Client: A tyrosine stands out at this site, on a strand beside a helical patch that mixes greasy and acidic side chains. The target is a DUF600 family protein from Bifidobacterium, possibly one domain of it, and the binder is a nanobody.

Target: MNDIEMVQGIFPIIAQRLPKNWQRMVFRASYGEDAYSMEYYVRKSNGVFIQCFEMPGVKEDNLLSDFVTMDKMIEGYRRSLDKKDLWWRMTLAVNADGTFKVDYDYDQIEEADDTWEARYLK

Starting nanobody: DVQLVESGGGLVHPGGSLRLSCAASGRTSSIIGMGWFRQAPGKDREFVAAILRSIPYTYYADSVQGRFTISRDNDKNSVYLQMNSLKPEDTAVYYCAAVVRFIGSRRAGDWDYWGRGTQVTVSS

Predicted starting complex, target first:
């Protein structure tokens, strides 16, 4: 499986939760040894991002079930990589016009030095 | 802002059983899972079992798989560890722990809240 096939598998899972008039979604998945953390942020025309756990009408059990399913696809791709290409964080940014970008981070960063929000939540 | 209180530890003979309980209070909506770690004298804290709060997702250390069962009661914000077929190597302080966002973690450093621990002693 390549990363395009992985994105094609995970985005529909996220998309079913998005509000009707969303304009930008930014998803990140962070990986430790056998563990992961996932979240996404959604922006409408007002320019304000809302974190997935704070979205009205979206229940925690649905999000966690989605993340467990998405992990199988992401880890399926991630396990296919050589050790030098093994990233610890993946970022998927999708706009309502169909454009998207997938980025990977290879070096872990202390939280105080992390610029992720400034880079992606714009 | 999340407090965890363990109970149910004690002394038991090899082959016996114990049931540990952990009650969570405070901002429990901020956590997605709870679990158990243990620490034997002179050793590092090691993972035992975990369960997610909102879905039926459990995982165990290999050393306890098939002998221990983790369960939850969301109405009481509590988790339980049923320990069967206990062995002397299960002797440890057992800590309840809670995690905010990590799924599947077995590393103590990834867990955000901790109880004070309860002693389990398995002695012949």
């Amino acid at each position: 499986m390549n990363d395009i096939e992985m994105v094609q598998g995970i985005f529909p899972i996220i998309a079913q939760r998005l509000p009707k008039n969303w304009q930008r979604m930014v998803f990140r998945a962070s990986y430790g040894e056998d563990a992961y953390s996932m979240e996404y942020y959604v922006r409408k025309s007002n320019g304000v991002f809302i974190q997935c756990f704070e979205m009205p009408g979206v229940k925690e059990d649905n999000l966690l079930s989605d993340f467990v399913t998405m992990d199988k696809m992401i880890e399926g791709y991630r396990r296919s990589l050589d050790k030098k290409d093994l990233w610890w964080r993946m970022t998927l940014a999708v706009n309502a016009d169909g454009t998207f970008k997938v980025d990977y981070d290879y070096d872990q960063i202390e939280e105080a030095d992390d610029t992720w929000e400034a880079r992606y939540l714009k | 802002d999340v407090q965890l209180v363990e109970s149910g530890g004690g002394l038991v003979h090899p082959g016996g059983s114990l049931r540990l309980s952990c009650a969570a209070s405070g901002r429990t909506s901020s956590i997605i899972g709870m679990g158990w770690f243990r620490q034997a004298p002179g050793k590092d804290r090691e993972f035992v079992a975990a369960i997610l709060r909102s879905i039926p997702y459990t995982y165990y250390a290999d050393s306890v798989q098939g002998r221990f069962t983790i369960s939850r009661d969301n109405d009481k914000n509590s988790v339980y560890l049923q320990m069967n077929s206990l062995k002397p190597e299960d002797t440890a302080v057992y800590y309840c722990a809670a995690v905010v966002r990590f799924i599947g973690s077995r590393r103590a450093g990834d867990w955000d809240y901790w109880g004070r621990g309860t002693q389990v002693t398995v002695s012949s």

Consultant: That tyrosine is the target's Y36, numbering sequentially along each chain rather than by an antibody scheme. Every structure and binding effect here is a computational prediction, not a measurement.

Client: The first trial is I55R in the binder's CDR2, where isoleucine rests against the target's D61 and L64. What happens?

Consultant: The modelled interface deteriorates, and the nanobody has no reliable placement. Arginine might pair with an aspartate, but probably covers L64 less well.

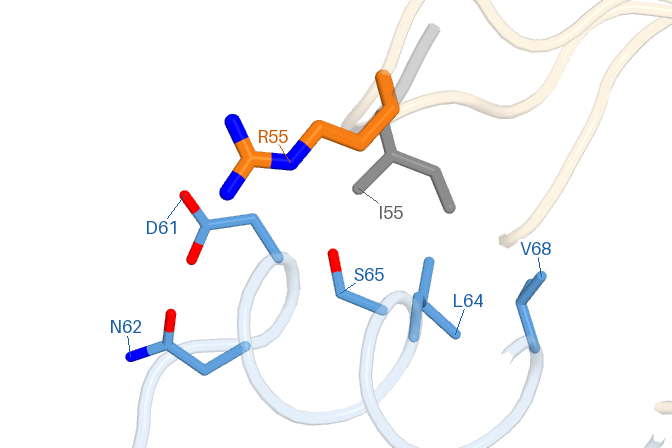
I55R laid onto the earlier pose, with the old side chain gray, the new one orange, and target residues including D61 and L64 blue. Dashes in these pictures mark polar contacts in a single prediction; the text follows the consensus of the predictions, so the two can differ.

Client: What about S54G next door? That serine lies against the target's E60 and D61.

Consultant: Predicted affinity falls, with no dependable pose. Glycine removes a small polar group beside the acids and may loosen the loop.

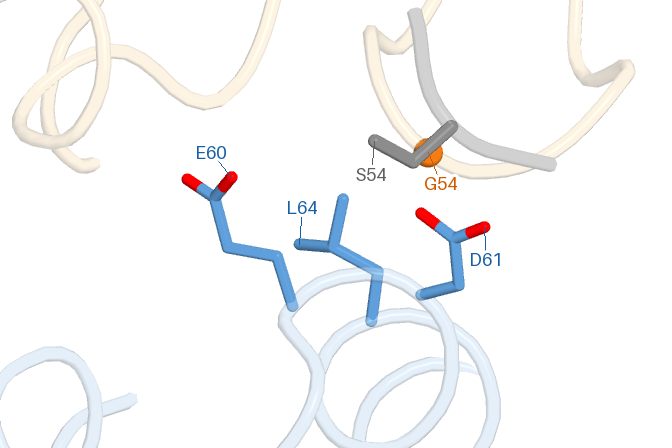
S54G with target E60, D61 and L64.

Client: In CDR3, I103 packs against the target's Y36 and makes a backbone hydrogen bond with it. How does I103S fare?

Consultant: It is disfavored by the calculation, and the binding position is uncertain. Serine has the same backbone groups, so the likely cost is losing a greasy, branched side chain.

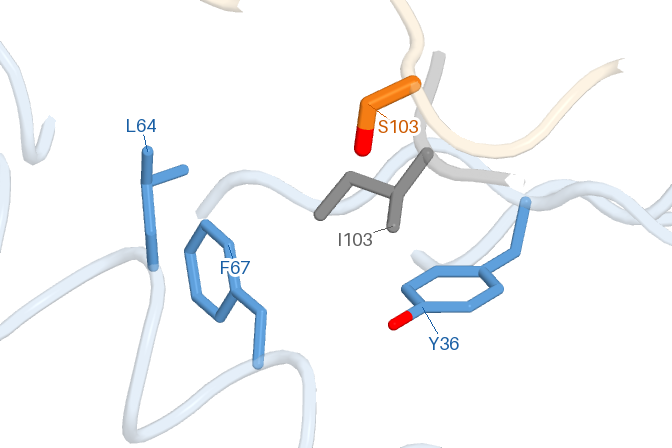
I103S laid onto the earlier pose, with target Y36, L64 and F67.

Client: And I31L in CDR1, where isoleucine only grazes the target's E60?

Consultant: A predicted loss, without a settled pose. So faint a contact explains little; the shifted branch may disturb the loop itself.

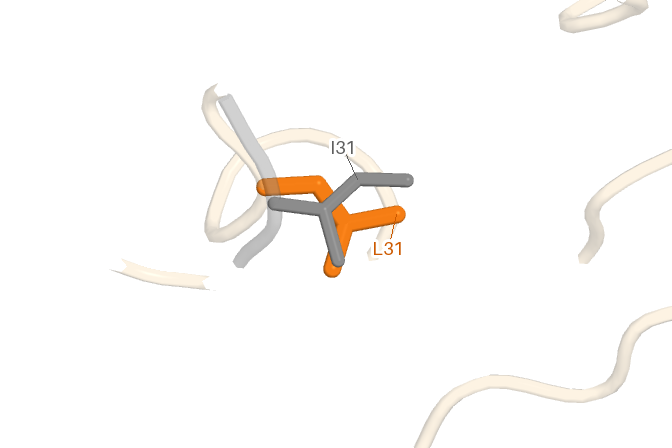
I31L, with no target residue near enough to draw.

Client: The next trial combines P56D in CDR2 with V100T in CDR3. Neither original residue touches the target consistently.

Consultant: The modelled interface improves, and this pair becomes the current lead. The new residues make no steady contact either, and the binder's I32 loses its packing on target L64. The contacts do not explain the gain, and neither substitution can be credited alone.

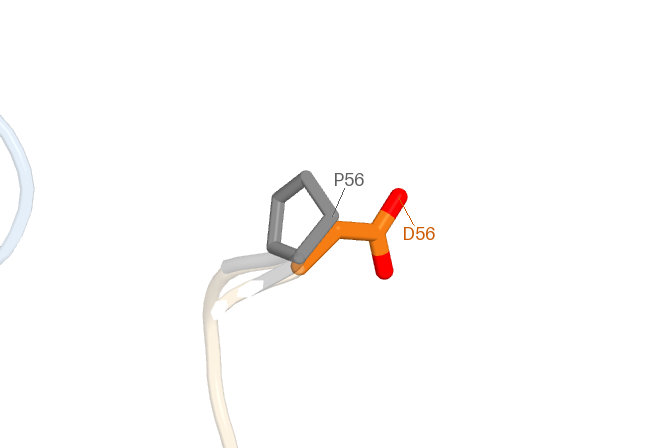
P56D, with no target residue near enough to draw.

Client: In the current lead, S54 hydrogen-bonds to the target's E60 and still lies against E60 and D61. What does S54R do?

Consultant: Predicted affinity falls sharply, and no trustworthy pose emerges. Opposite charge is evidently not enough. Taken with glycine, this suggests that the spot suits a small side chain with a hydroxyl.

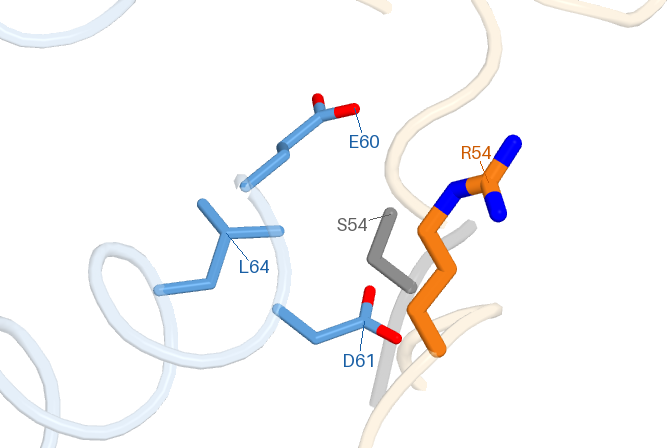
S54R with target E60, D61 and L64.

Client: Suppose S54A comes with Y57K. The serine bonds to target E60, and the CDR2 tyrosine leans on target V68.

Consultant: The predicted effect is strongly negative, with the placement unresolved. Alanine lacks the hydroxyl, and lysine puts a flexible, charged chain where a ring meets valine. Either could be responsible.

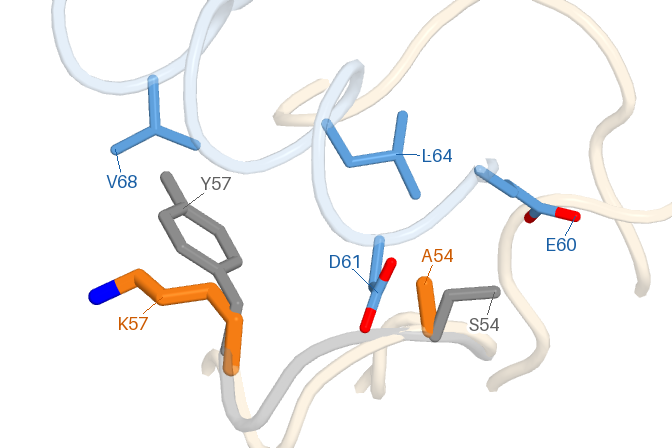
S54A and Y57K laid onto the earlier pose, with target E60, D61, L64 and V68.

Client: Back in CDR1, I32 just brushes the target's E60 and L64. How about I32N?

Consultant: That brings a large predicted loss and no convincing pose. Despite its light contact, isoleucine may provide nonpolar support between the loops and the target that asparagine cannot.

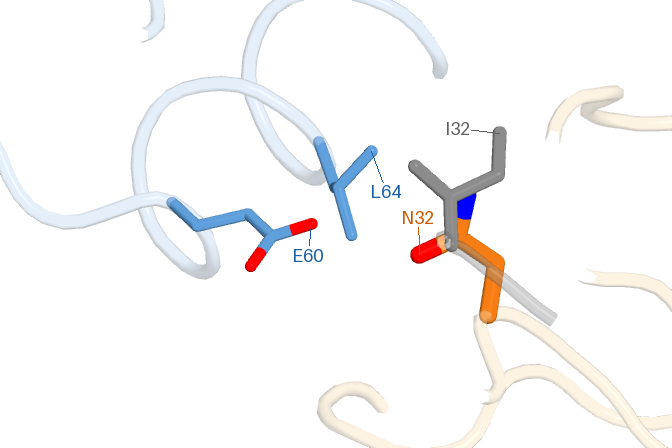
I32N with target E60 and L64.

Client: What does Y57G do alone, given the ring's contact with target V68?

Consultant: The calculation heavily disfavors it, leaving the docking uncertain. Glycine offers nothing to cover V68 and adds flexibility, so the ring probably matters.

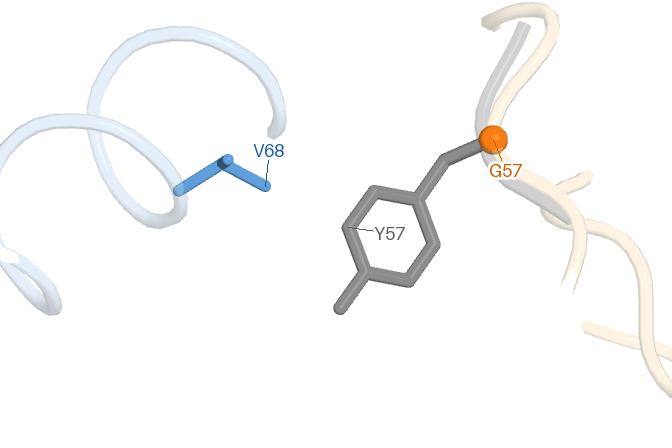
Y57G laid onto the earlier pose, with target V68.

Client: Next come I32F and I103Y together. I32 skims target E60 and L64, while I103 packs on target Y36 and F67 and keeps its backbone bond to Y36.

Consultant: The modelled interface deteriorates badly, with no reliable arrangement. The rings may be too bulky for spaces that hold isoleucine, though this trial cannot separate their effects.

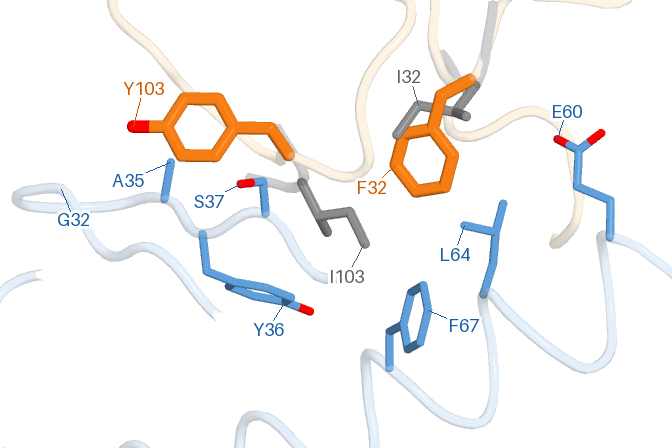
I32F and I103Y laid onto the earlier pose, with target residues including Y36, E60, L64 and F67.

Client: And G104Y in CDR3? The glycine makes only glancing contact with the target's D34 and A35.

Consultant: Predicted affinity rises, so Y104 joins the current lead. It packs on target Y36 and takes over the backbone hydrogen bond, while I103 gives up both interactions. The binder's F102 leaves target S37, and its I32 now packs on target F53, E60 and L64. Replacing glycine probably steadies the loop in a shifted alignment along the strand.

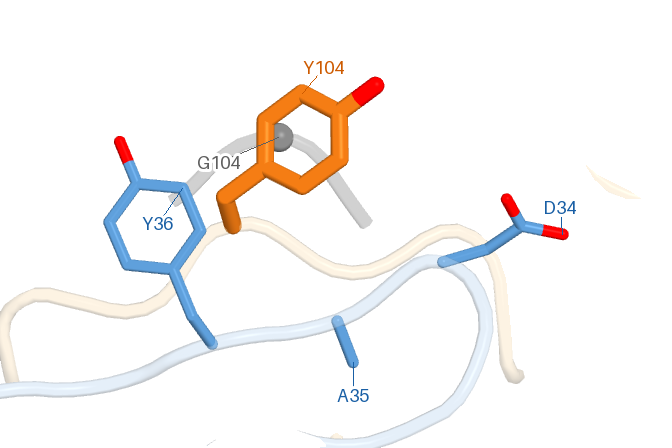
G104Y with target D34, A35 and Y36.

Client: The binder's F102 now sits against target Y36, L64, F67 and V68, with a backbone hydrogen bond to M38. What about F102L?

Consultant: Predicted affinity drops steeply, and the pose is no longer dependable. Leucine is greasy too, but probably lacks the broad, flat surface to span strand and helix.

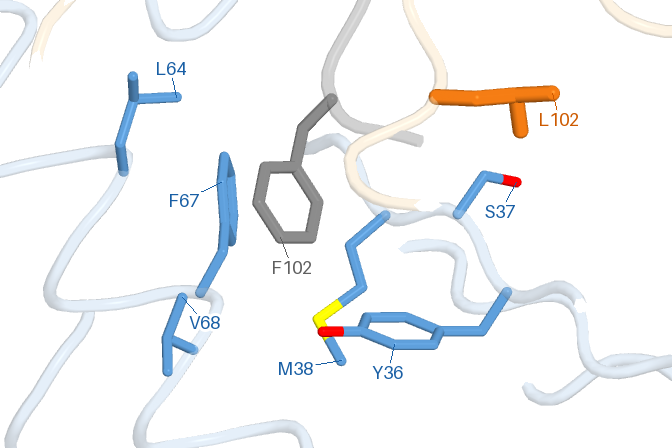
F102L laid onto the earlier pose, with target Y36, S37, M38, L64, F67 and V68.

Client: How does Y104V fare, replacing the tyrosine that packs on target Y36 and bonds to its backbone?

Consultant: It gives a large predicted gain, and V104 is carried into the current lead. Valine keeps both interactions, so the contacts alone do not explain the difference. Its branch close to the backbone favors an extended conformation, which may suit strand pairing, and it needs less room.

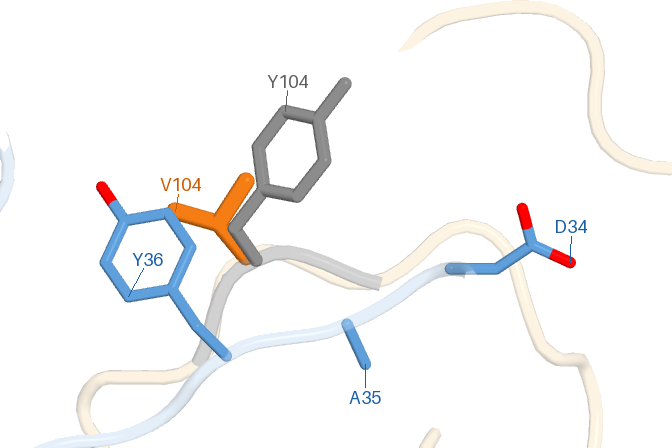
Y104V with target D34, A35 and Y36.

Client: Now take Y57K with F102M. Y57 meets target V68, and F102 is surrounded by target Y36, M38, F53, L64, F67 and V68.

Consultant: The pair is strongly disfavored by the calculation, and no firm pose results. Both substitutions trade a ring for a flexible chain. That fits the earlier losses at these positions, without showing how much each costs here.

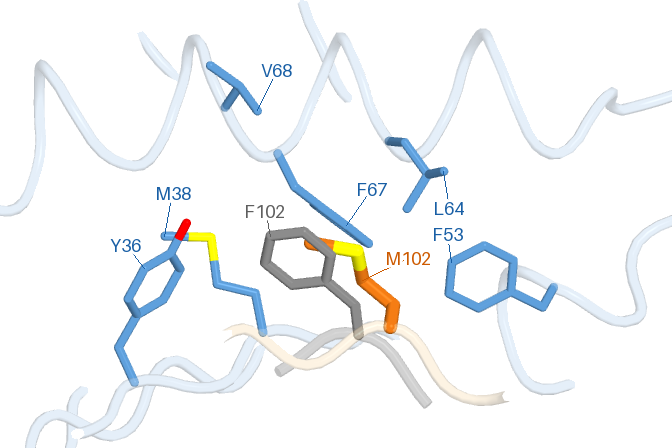
F102M with target Y36, M38, F53, L64, F67 and V68.

Client: What of S54P with R106S? S54 bonds to target E60 and touches D61, while R106 in CDR3 makes a backbone hydrogen bond with target D34.

Consultant: A large predicted loss follows, with the placement in doubt. Proline removes the hydroxyl and constrains the backbone. Serine could keep R106's backbone bond, but drops a positive charge near an acid. Their shares are unknown.

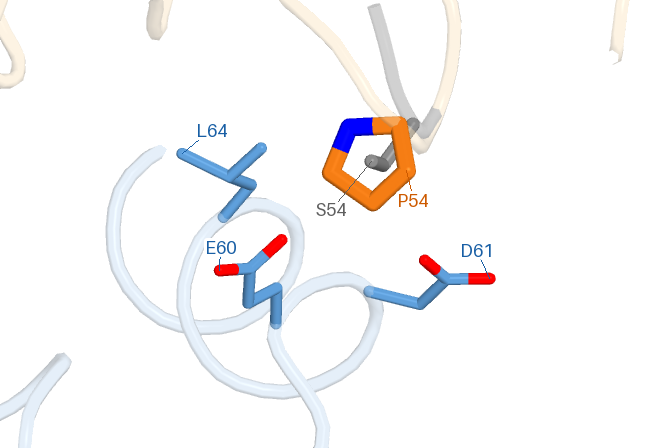
S54P with target E60, D61 and L64.

Client: And I103F with V104L? I103 now rests on target S37, and V104 packs on Y36 and bonds to its backbone.

Consultant: The predicted effect is strongly negative. Yet F103 touches target Y36 and S37, and L104 retains valine's packing and backbone bond, so the contacts offer no clear explanation. Both substitutions remove a branch next to the backbone and may weaken the strand-like shape, but neither is isolated.

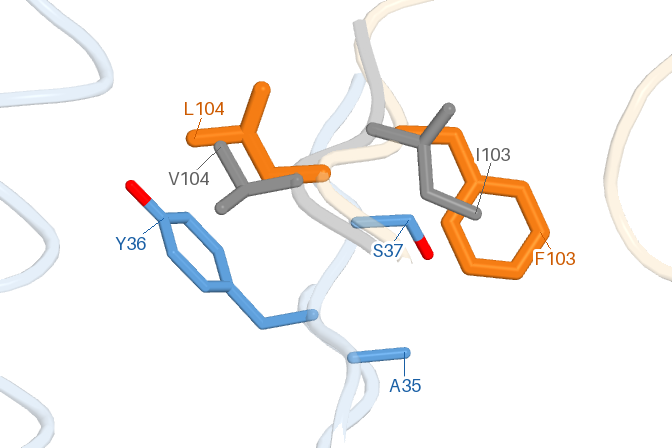
I103F and V104L with target A35, Y36 and S37.

Client: Which design comes out best overall?

Consultant: The one carrying P56D, V100T and G104V. The calculation favors it far above the start, and its predicted interface is confident.

Final nanobody: DVQLVESGGGLVHPGGSLRLSCAASGRTSSIIGMGWFRQAPGKDREFVAAILRSIDYTYYADSVQGRFTISRDNDKNSVYLQMNSLKPEDTAVYYCAAVTRFIVSRRAGDWDYWGRGTQVTVSS

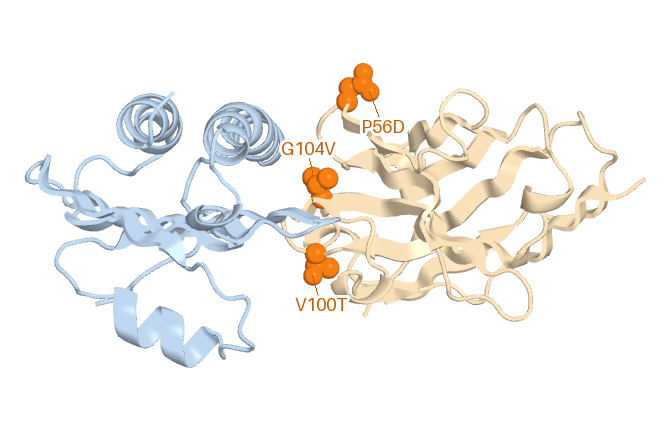
The whole final complex, with the target pale blue, the binder pale orange, and side chains that differ from the start as orange spheres.

Client: So what does this target want from a binder?

Consultant: The predictions favor a CDR3 that runs along the target's strand and reaches into the greasy patch beside it. The binder's F102 supplies a ring against target Y36, M38, F53, L64, F67 and V68. Isoleucine suits binder position 103 beside target S37, and compact, branched valine suits 104, pairing with the backbone of target Y36. The binder's S105 meets target A35, and its R106 and R107 engage D34, though none of these is tested alone.

On the helical side, the predictions favor the binder's I32 and I55 against target L64, its Y57 ring over V68, and its small S54 hydroxyl bonded to E60. The binder's L52 also packs on L64, and its R53 forms a salt bridge with E60, both untested. D56 and T100 are favored as a pair, without steady target contact.

The calculations argue against arginine at binder positions 54 or 55 despite the nearby acids, against polar replacements for I32 or I103, and against giving up the S54 hydroxyl or the rings at 57 and 102. Even leucine for I31 is disfavored, and added bulk at 32, 103 or on top of V104 is suspect, though that evidence comes mostly from paired substitutions.